# Designing a minibinder against trigger factor

The target is the FKBP-type PPIase domain of trigger factor from Caldicellulosiruptor bescii.

Target sequence: GDIVTIDFEGFVDGEPINGGSAKDYELTIGSNTFIPGFEEQLIGMNKGEEKEIEVTFPEDYQEPSLAGKKATFKVKVKDIKVKELP

Starting binder sequence: SPERAAEEARIEAQIERMANDYIAELREEGLSKEEIIKRLNEFFALFSARHKKLQKKMIAKVLAQ

Backbone model:
Amino acid sequence: GDIVTIDFEGFVDGEPINGGSAKDYELTIGSNTFIPGFEEQLIGMNKGEEKEIEVTFPEDYQEPSLAGKKATFKVKVKDIKVKELP
Amino acid sequence: SPERAAEEARIEAQIERMANDYIAELREEGLSKEEIIKRLNEFFALFSARHKKLQKKMIAKVLAQ
Repeated sequence: GDIVTIDFEGFVDGEPINGGSAKDYELTIGSNTFIPGFEEQLIGMNKGEEKEIEVTFPEDYQEPSLAGKKATFKVKVKDIKVKELP
Repeated sequence: SPERAAEEARIEAQIERMANDYIAELREEGLSKEEIIKRLNEFFALFSARHKKLQKKMIAKVLAQ
């Protein structure tokens, strides 16, 4: 899959998630690296585009303090690297 | 496949770098080992559970210091 360089900042109930932000993170689309529902919402975004997405942590999530909570992420696409095949 | 293994390695390395940078920030802020571990658990919650081995590795590093 394509590699998308993003800035993201996550919030729960209007409060920043501790350790829930990054700059220049290289996300491989299709890798399912992030929590379910995150990368699907980035499909179709263009370089320079910003989007606010909502993701709900599963109820049985590995971190109890976030389990079942609804998070909002502010995401900015900074670059898109398309995989070219010969 | 070799390509898939290389991609997983890149993903893991990026997460590890982010975790190391985060730990360094928290130490500069004066947080205790216990507080840093709590923050690492929250950090790793953003990622798939398949990275749990890396999470345990990072926690062990904090405890050893």

Every structure and binding outcome here comes from computed models of the complex, with nothing measured experimentally.

## The helices and their neighboring loop

Q: The first candidate carries the binder mutations p.Phe43Arg + p.Ala45Phe. In helix 2, Phe43 grazes target Asn18 and Gly19, while Ala45 rests against target Tyr61 and Glu63, its backbone hydrogen-bonded to Tyr61. Is this a downgrade from the starting design?

A: Yes, a large predicted downgrade, so the starting design remains the incumbent, the best so far. No reliable binding arrangement emerges. A ring at 45 may crowd the target, but either mutation could be responsible.

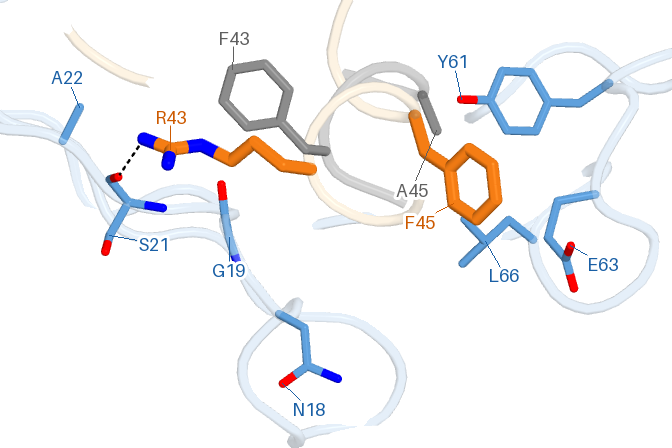
p.Phe43Arg + p.Ala45Phe near target Asn18, Gly19, Tyr61 and Glu63, with old side chains gray, new ones orange and target residues blue. In every panel, a dashed line is a polar contact in that particular model; some don't hold up in repeat predictions, and the text doesn't count them.

Q: Phe44, in binder helix 2, only brushes target Gln62. Does p.Phe44Tyr improve binding?

A: No, it is predicted to be roughly neutral and is not kept. Tyr44 brushes target Tyr61 instead, apparently finding little use for its hydroxyl.

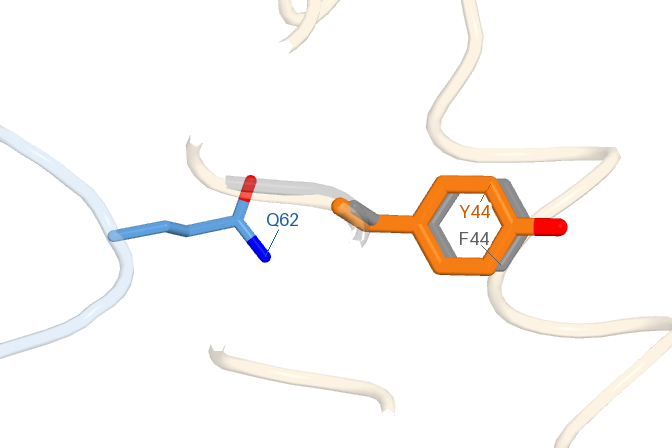
p.Phe44Tyr beside target Gln62.

Q: In binder helix 1, Gln14 and Met18 lie against target Tyr25, and Gln14 also contacts target Glu26 and hydrogen-bonds to its backbone. After p.Gln14Tyr + p.Met18Ser, does binding go down?

A: Yes, predicted binding falls sharply, and the binder cannot be placed with confidence. Adding bulk at 14 while shrinking 18 may spoil the fit against this target strand.

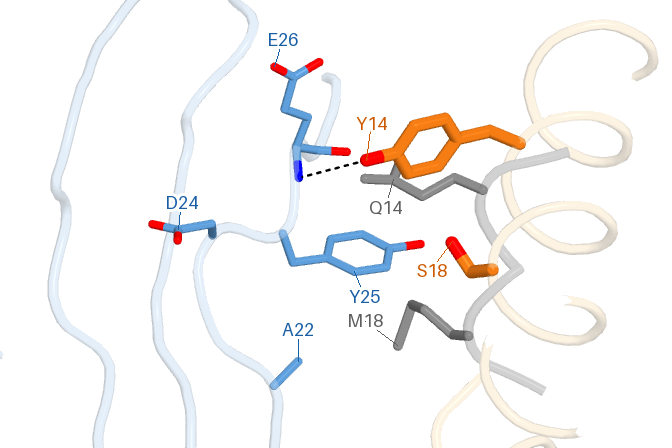
p.Gln14Tyr + p.Met18Ser near target Tyr25 and Glu26.

Q: Binder Asn41, in helix 2, skims target Glu63, and loop residue Arg50 hydrogen-bonds to the backbone of target Ser31. Does p.Asn41Arg + p.Arg50Ser raise, lower or preserve binding?

A: It preserves predicted binding, and the incumbent stays. Arg41 still only skims Glu63, Ser50 has no lasting contact, and binder Glu42 stops leaning on Glu63. The lost contacts appear dispensable.

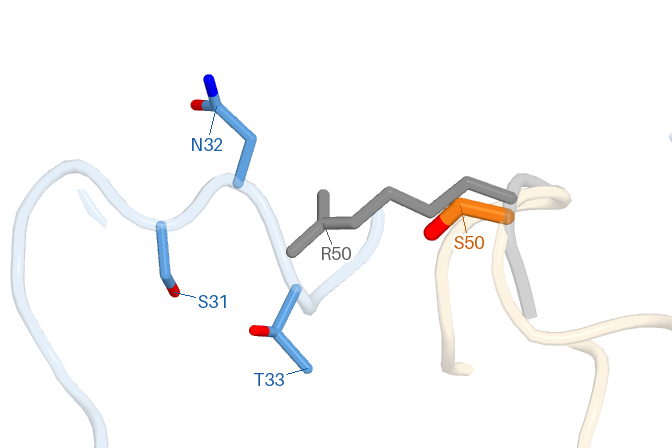
p.Arg50Ser near target Ser31, Asn32 and Thr33.

Q: In binder helix 2, Arg39 touches target Asn18, while Leu46 sits against target Gly20 and Phe73 and shares a backbone hydrogen bond with Ile35. Should p.Arg39Ile + p.Leu46Asn count as a downgrade?

A: Yes, a severe predicted downgrade, with no dependable model of the complex. Polar asparagine probably suits the greasy surface around Phe73 poorly, though its effect is not isolated.

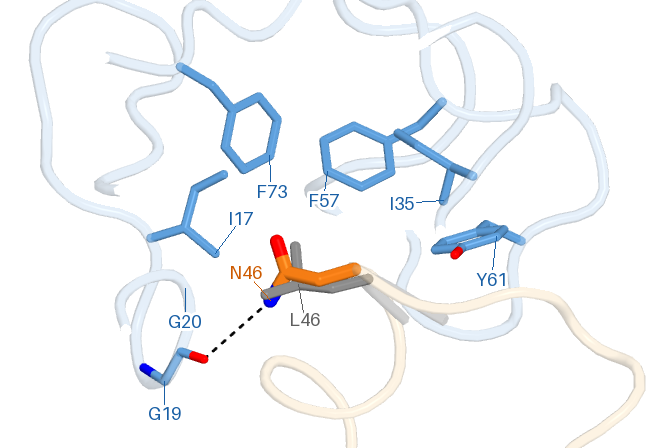
p.Leu46Asn among target Ile17, Gly20, Ile35 and Phe73.

Q: Binder Phe44 grazes target Gln62, and Ala49, in the binder's loop, has no regular partner. Does p.Phe44Tyr + p.Ala49Ser improve binding?

A: No, the prediction is about even, and neither mutation is kept. Tyr44 grazes target Tyr61 and Ser49 stays unengaged, suggesting that both positions are peripheral.

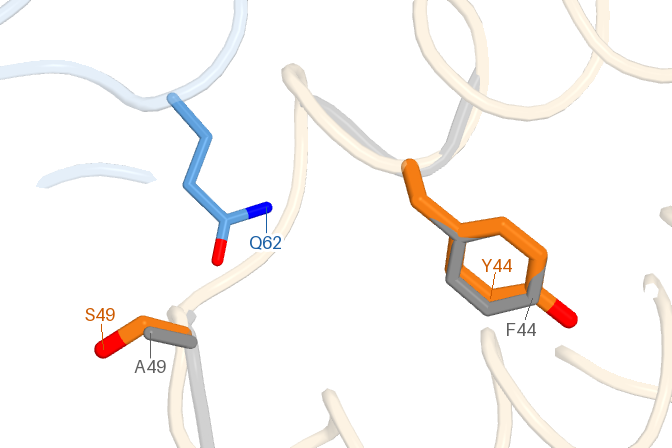
p.Phe44Tyr + p.Ala49Ser near target Gln62.

## The target's Phe73 pocket and Tyr25 strand

Q: Binder Leu46 meets target Gly20 and Phe73 and bonds, backbone to backbone, with Ile35. After p.Leu46Ile, does binding go down?

A: No, predicted binding goes up, and this candidate becomes the incumbent. Ile46 keeps those contacts and also reaches target Phe8 and Ile17, while binder Glu42 settles against target Asn18. Branching closer to the backbone seems to fit this hydrophobic pocket better at the same size.

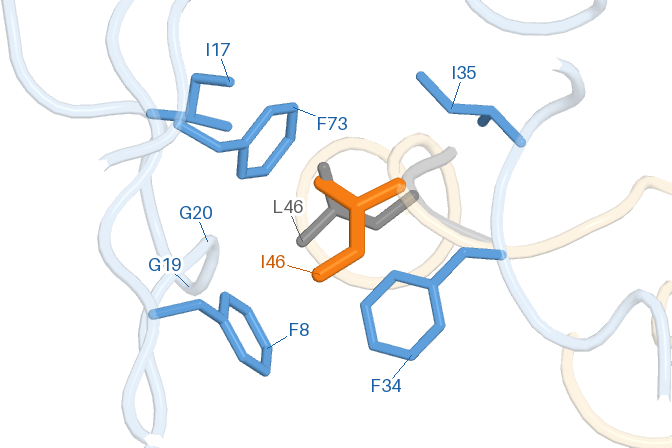
p.Leu46Ile among target Phe8, Ile17, Gly20, Ile35 and Phe73.

Q: In binder helix 1, Met18 leans on target Tyr25, and Tyr22 contacts target Gly19 and hydrogen-bonds to its backbone. Does p.Met18Tyr + p.Tyr22Gln raise, lower or preserve binding?

A: It lowers predicted binding. Tyr18 touches target Ala22 and Tyr25 and bonds to the Lys23 backbone, but Gln22 scarcely reaches target Asn18 and Gly19. Losing the ring at 22 may outweigh the added contacts.

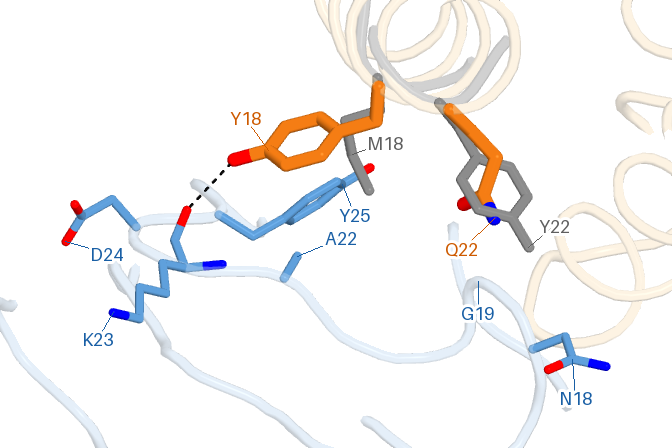
p.Met18Tyr + p.Tyr22Gln near target Gly19, Ala22, Lys23 and Tyr25.

Q: Binder Gln14 lies along target Tyr25 and Glu26, hydrogen-bonding to the latter's backbone. Is p.Gln14Lys a downgrade from the incumbent?

A: Yes, a predicted downgrade. Lys14 retains the bond and the Tyr25 contact but no longer nestles against Glu26. Close fit seems to matter more here than opposite charge.

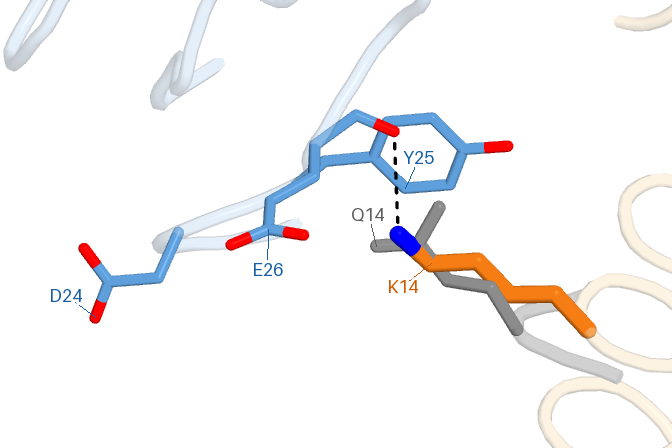
p.Gln14Lys beside target Asp24, Tyr25 and Glu26.

## Around target Thr33, Phe34 and Tyr61

Q: Binder Met18 touches target Tyr25, while Phe47, in the binder's loop, covers target Thr33 and Phe34 and bonds through its backbone to Tyr61. Does p.Met18Ile + p.Phe47Arg improve binding?

A: No, predicted binding worsens. Ile18 still meets Tyr25, but Arg47 makes only glancing contacts. Binder Ser48 and His51 gain interactions around target Asn32 and Thr33, while binder Ile11 loses Thr33. A charge probably suits this largely nonpolar patch poorly, although Ile18 may contribute.

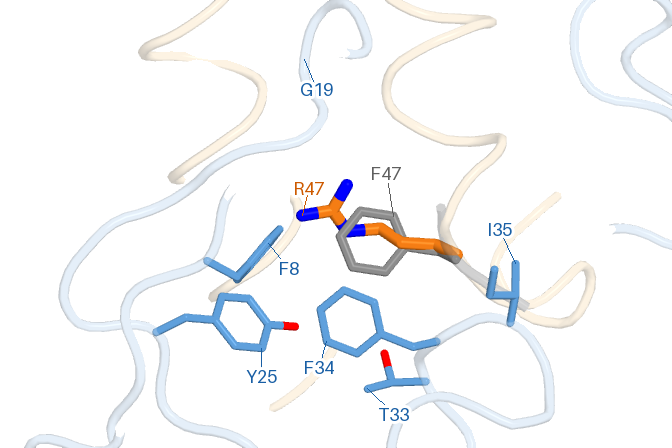
p.Phe47Arg near target Phe8, Tyr25, Thr33 and Phe34.

Q: Binder Ile15, in helix 1, lightly touches target Tyr25 and Thr33, and Phe47 holds target Thr33, Phe34 and Tyr61. After p.Ile15Leu + p.Phe47Leu, does binding drop?

A: No, it stays level in the prediction, and the incumbent stands. Leu47 keeps only Phe34, but Leu15 presses against Tyr25 and Thr33. Binder His51 also meets Thr33, and binder Lys52 bonds to target Gln62. These gains may offset the missing ring.

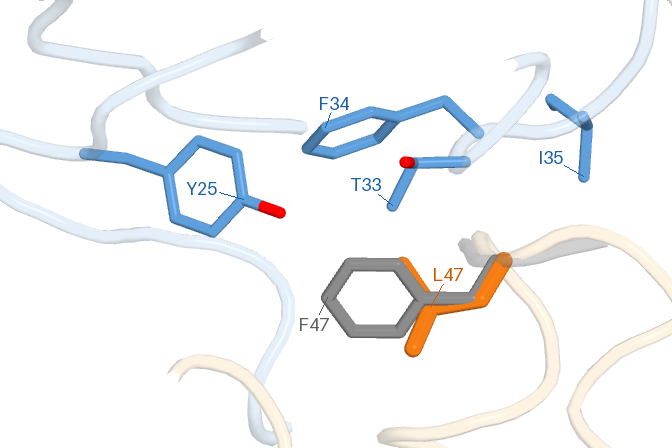
p.Phe47Leu near target Tyr25, Thr33 and Phe34.

Q: Binder Arg39 rests on target Asn18, while Ala45 touches target Glu63 and bonds through its backbone to Tyr61. Does p.Arg39Tyr + p.Ala45Gly raise, lower or preserve binding?

A: It raises predicted binding, and both mutations join Ile46 in the incumbent. Tyr39 keeps Asn18, and Gly45 keeps the bond while releasing Glu63. Binder Tyr22 now meets Asn18, and binder Glu42 reaches target Ile17 and bonds to the Asn18 backbone. The helices may sit more snugly against that target loop, though neither mutation can be credited alone.

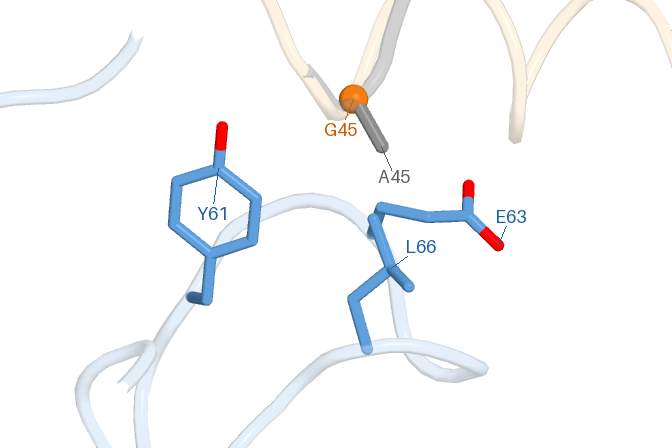
p.Ala45Gly near target Tyr61, Glu63 and Leu66.

Q: Binder Gln14 contacts target Tyr25 and Glu26, while Phe47 now lies against target Tyr25, Thr33 and Phe34, its backbone bonded to Tyr61. Is p.Gln14Lys + p.Phe47Tyr a downgrade?

A: No, it is predicted to be a lateral move and is not adopted. Lys14 again loses its close fit to Glu26 while keeping the bond, and Tyr47 retains only Thr33 and Phe34. Since Lys14 alone hurts an earlier incumbent, Tyr47 may compensate, but the contacts do not show how.

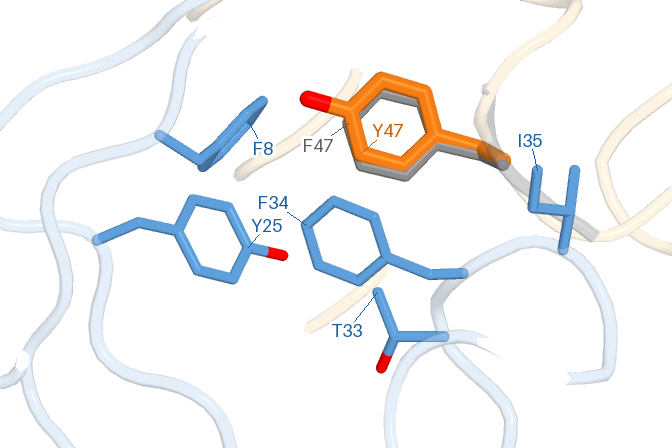
p.Phe47Tyr near target Tyr25, Thr33 and Phe34.

## The binder's ends and loop

Q: Leu63, in binder helix 3, has no persistent contact with the target. Does p.Leu63Tyr improve binding?

A: No, the computed effect is roughly neutral, so Leu63 stays. Binder Lys52 gains a bond to target Gln62, but Tyr63 remains unengaged, probably too distant to matter.

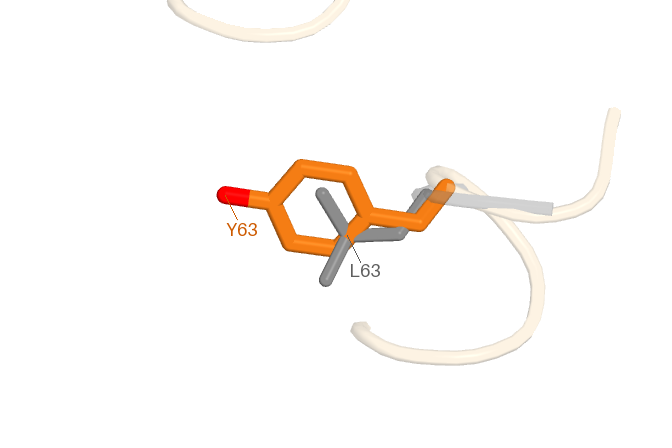
p.Leu63Tyr, with no target residue near enough to draw.

Q: In the binder's loop, Phe47 engages target Tyr25, Thr33, Phe34 and Tyr61, while His51 just grazes Thr33. After p.Phe47Tyr + p.His51Phe, does binding go down?

A: No, predicted binding rises, and both mutations enter the incumbent. Tyr47 keeps Thr33 and Phe34, Phe51 settles onto Thr33, and binder Lys52 bonds to target Gln62. That bond also appears in neutral candidates, so better coverage of Thr33 by the paired rings is a likelier explanation.

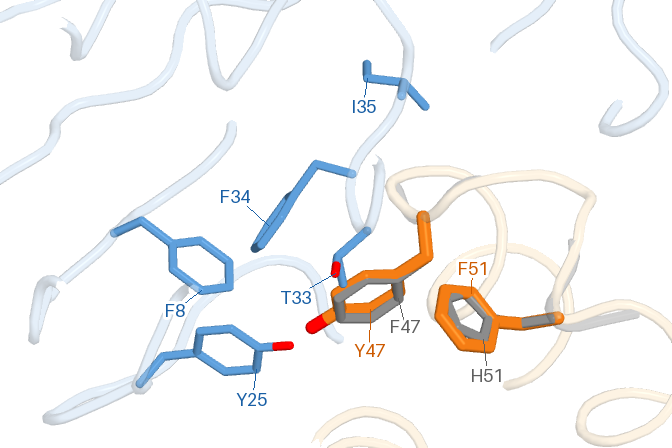
p.Phe47Tyr + p.His51Phe near target Tyr25, Thr33 and Phe34.

Q: Binder Glu3, in helix 1, has no stable partner, and loop residue Ala49 skims target Gln62. Does p.Glu3Gln + p.Ala49Gly raise, lower or preserve binding?

A: It preserves modelled binding and is set aside. Neither new residue engages the target, which probably explains the tolerance, although binder Glu7 stops resting against target Thr28.

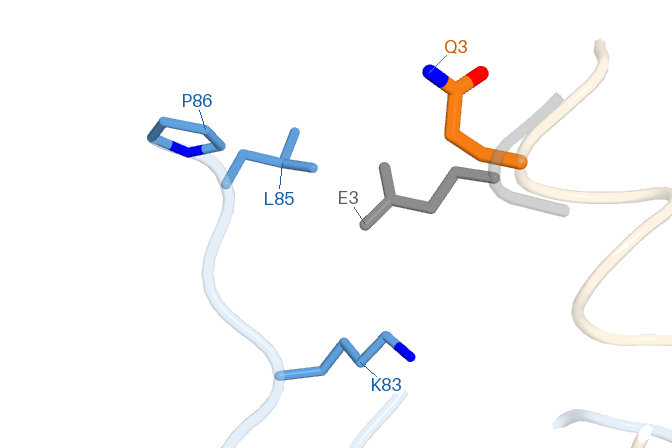
p.Glu3Gln with target Lys83, Leu85 and Pro86.

## The target's loops and the adjoining pocket

Q: Binder Tyr22 and Tyr39 both touch target Asn18, and Tyr22 also contacts target Gly19 and bonds to its backbone. Should p.Tyr22Phe + p.Tyr39Lys count as a downgrade?

A: No, it is a lateral move in the prediction, leaving the incumbent in place. Phe22 keeps both contacts without the bond, Lys39 touches and hydrogen-bonds to Asn18, and binder Glu42 reaches target Leu66. The ring at 22 may matter more than its hydroxyl.

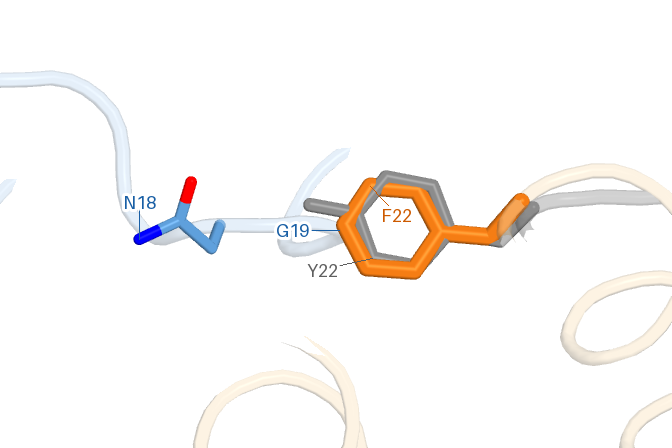
p.Tyr22Phe beside target Asn18 and Gly19.

Q: Binder Arg10, in helix 1, makes no lasting contact, while loop residue Ser48 shares a backbone hydrogen bond with target Thr33. Does p.Arg10Ser + p.Ser48Glu improve binding?

A: No, it is predicted to be about neutral and is not kept. Glu48 retains the bond and adds contact with target Asn32, while binder Glu7 loses its hold on target Thr28. These changes may cancel out.

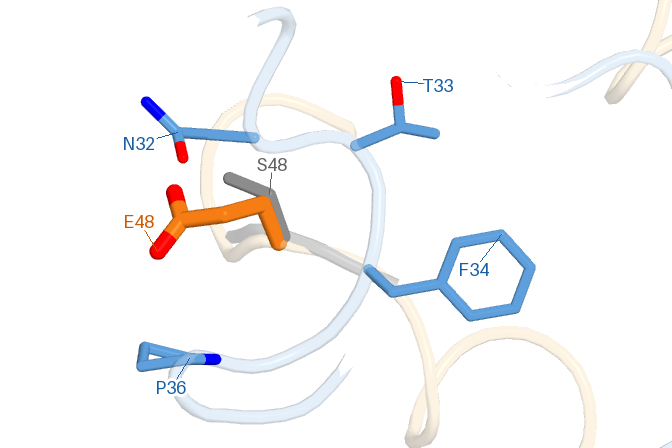
p.Ser48Glu near target Asn32, Thr33 and Pro36.

Q: Binder Glu7, in helix 1, touches and hydrogen-bonds to target Thr28. Binder Ile46 meets target Phe8, Ile17, Gly20 and Phe73, with a backbone bond to Ile35. After p.Glu7Ser + p.Ile46Met, does binding fall?

A: Yes, predicted binding falls. Ser7 loses Thr28, while Met46 keeps all of isoleucine's partners. The previous candidate loses Thr28 without a net penalty, so flexible methionine may be the weakness, though the mutations are not separated.

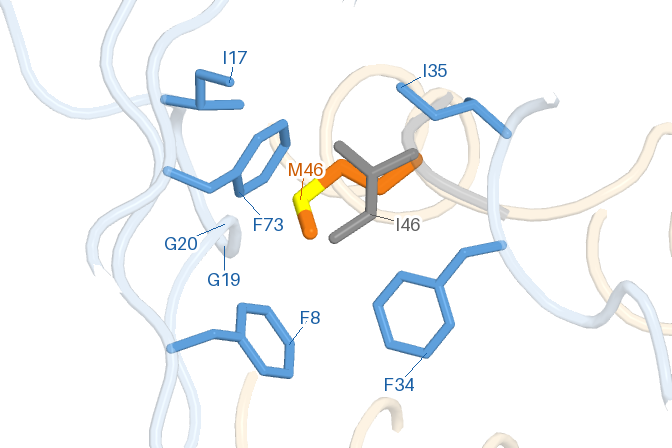
p.Ile46Met among target Phe8, Ile17, Gly20 and Phe73.

## The whole interface

The best design carries p.Arg39Tyr + p.Ala45Gly + p.Leu46Ile + p.Phe47Tyr + p.His51Phe. It is predicted to bind far better than the starting design, with a confidently modelled interface.

Final binder sequence: SPERAAEEARIEAQIERMANDYIAELREEGLSKEEIIKYLNEFFGIYSARFKKLQKKMIAKVLAQ

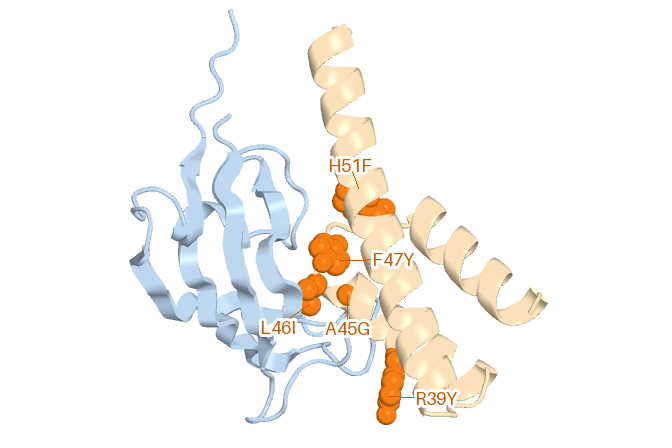
The final complex, with the target pale blue, the binder pale orange and side chains that differ from the start as orange spheres.

The predictions favor isoleucine at binder position 46, filling the pocket of target Phe8, Ile17 and Phe73. Backbone hydrogen bonds from binder positions 45, 46 and 48 anchor this stretch to target Tyr61, Ile35 and Thr33. Around it, they favor tiny Gly45 together with Tyr39, and aromatic Tyr47 together with Phe51 over target Thr33. In helix 1, they favor Gln14 and Met18 along the target's Tyr25 strand, and a ring at 22 against its Asn18 loop.

Predicted binding suffers with lysine alone at 14, and in paired mutations that include a bulky 45, a polar or flexible 46, a charged 47, a ringless 22, or tyrosine at 14 with serine at 18. The changes tried at peripheral binder positions 3, 10, 41, 44, 49 and 63 make little computed difference.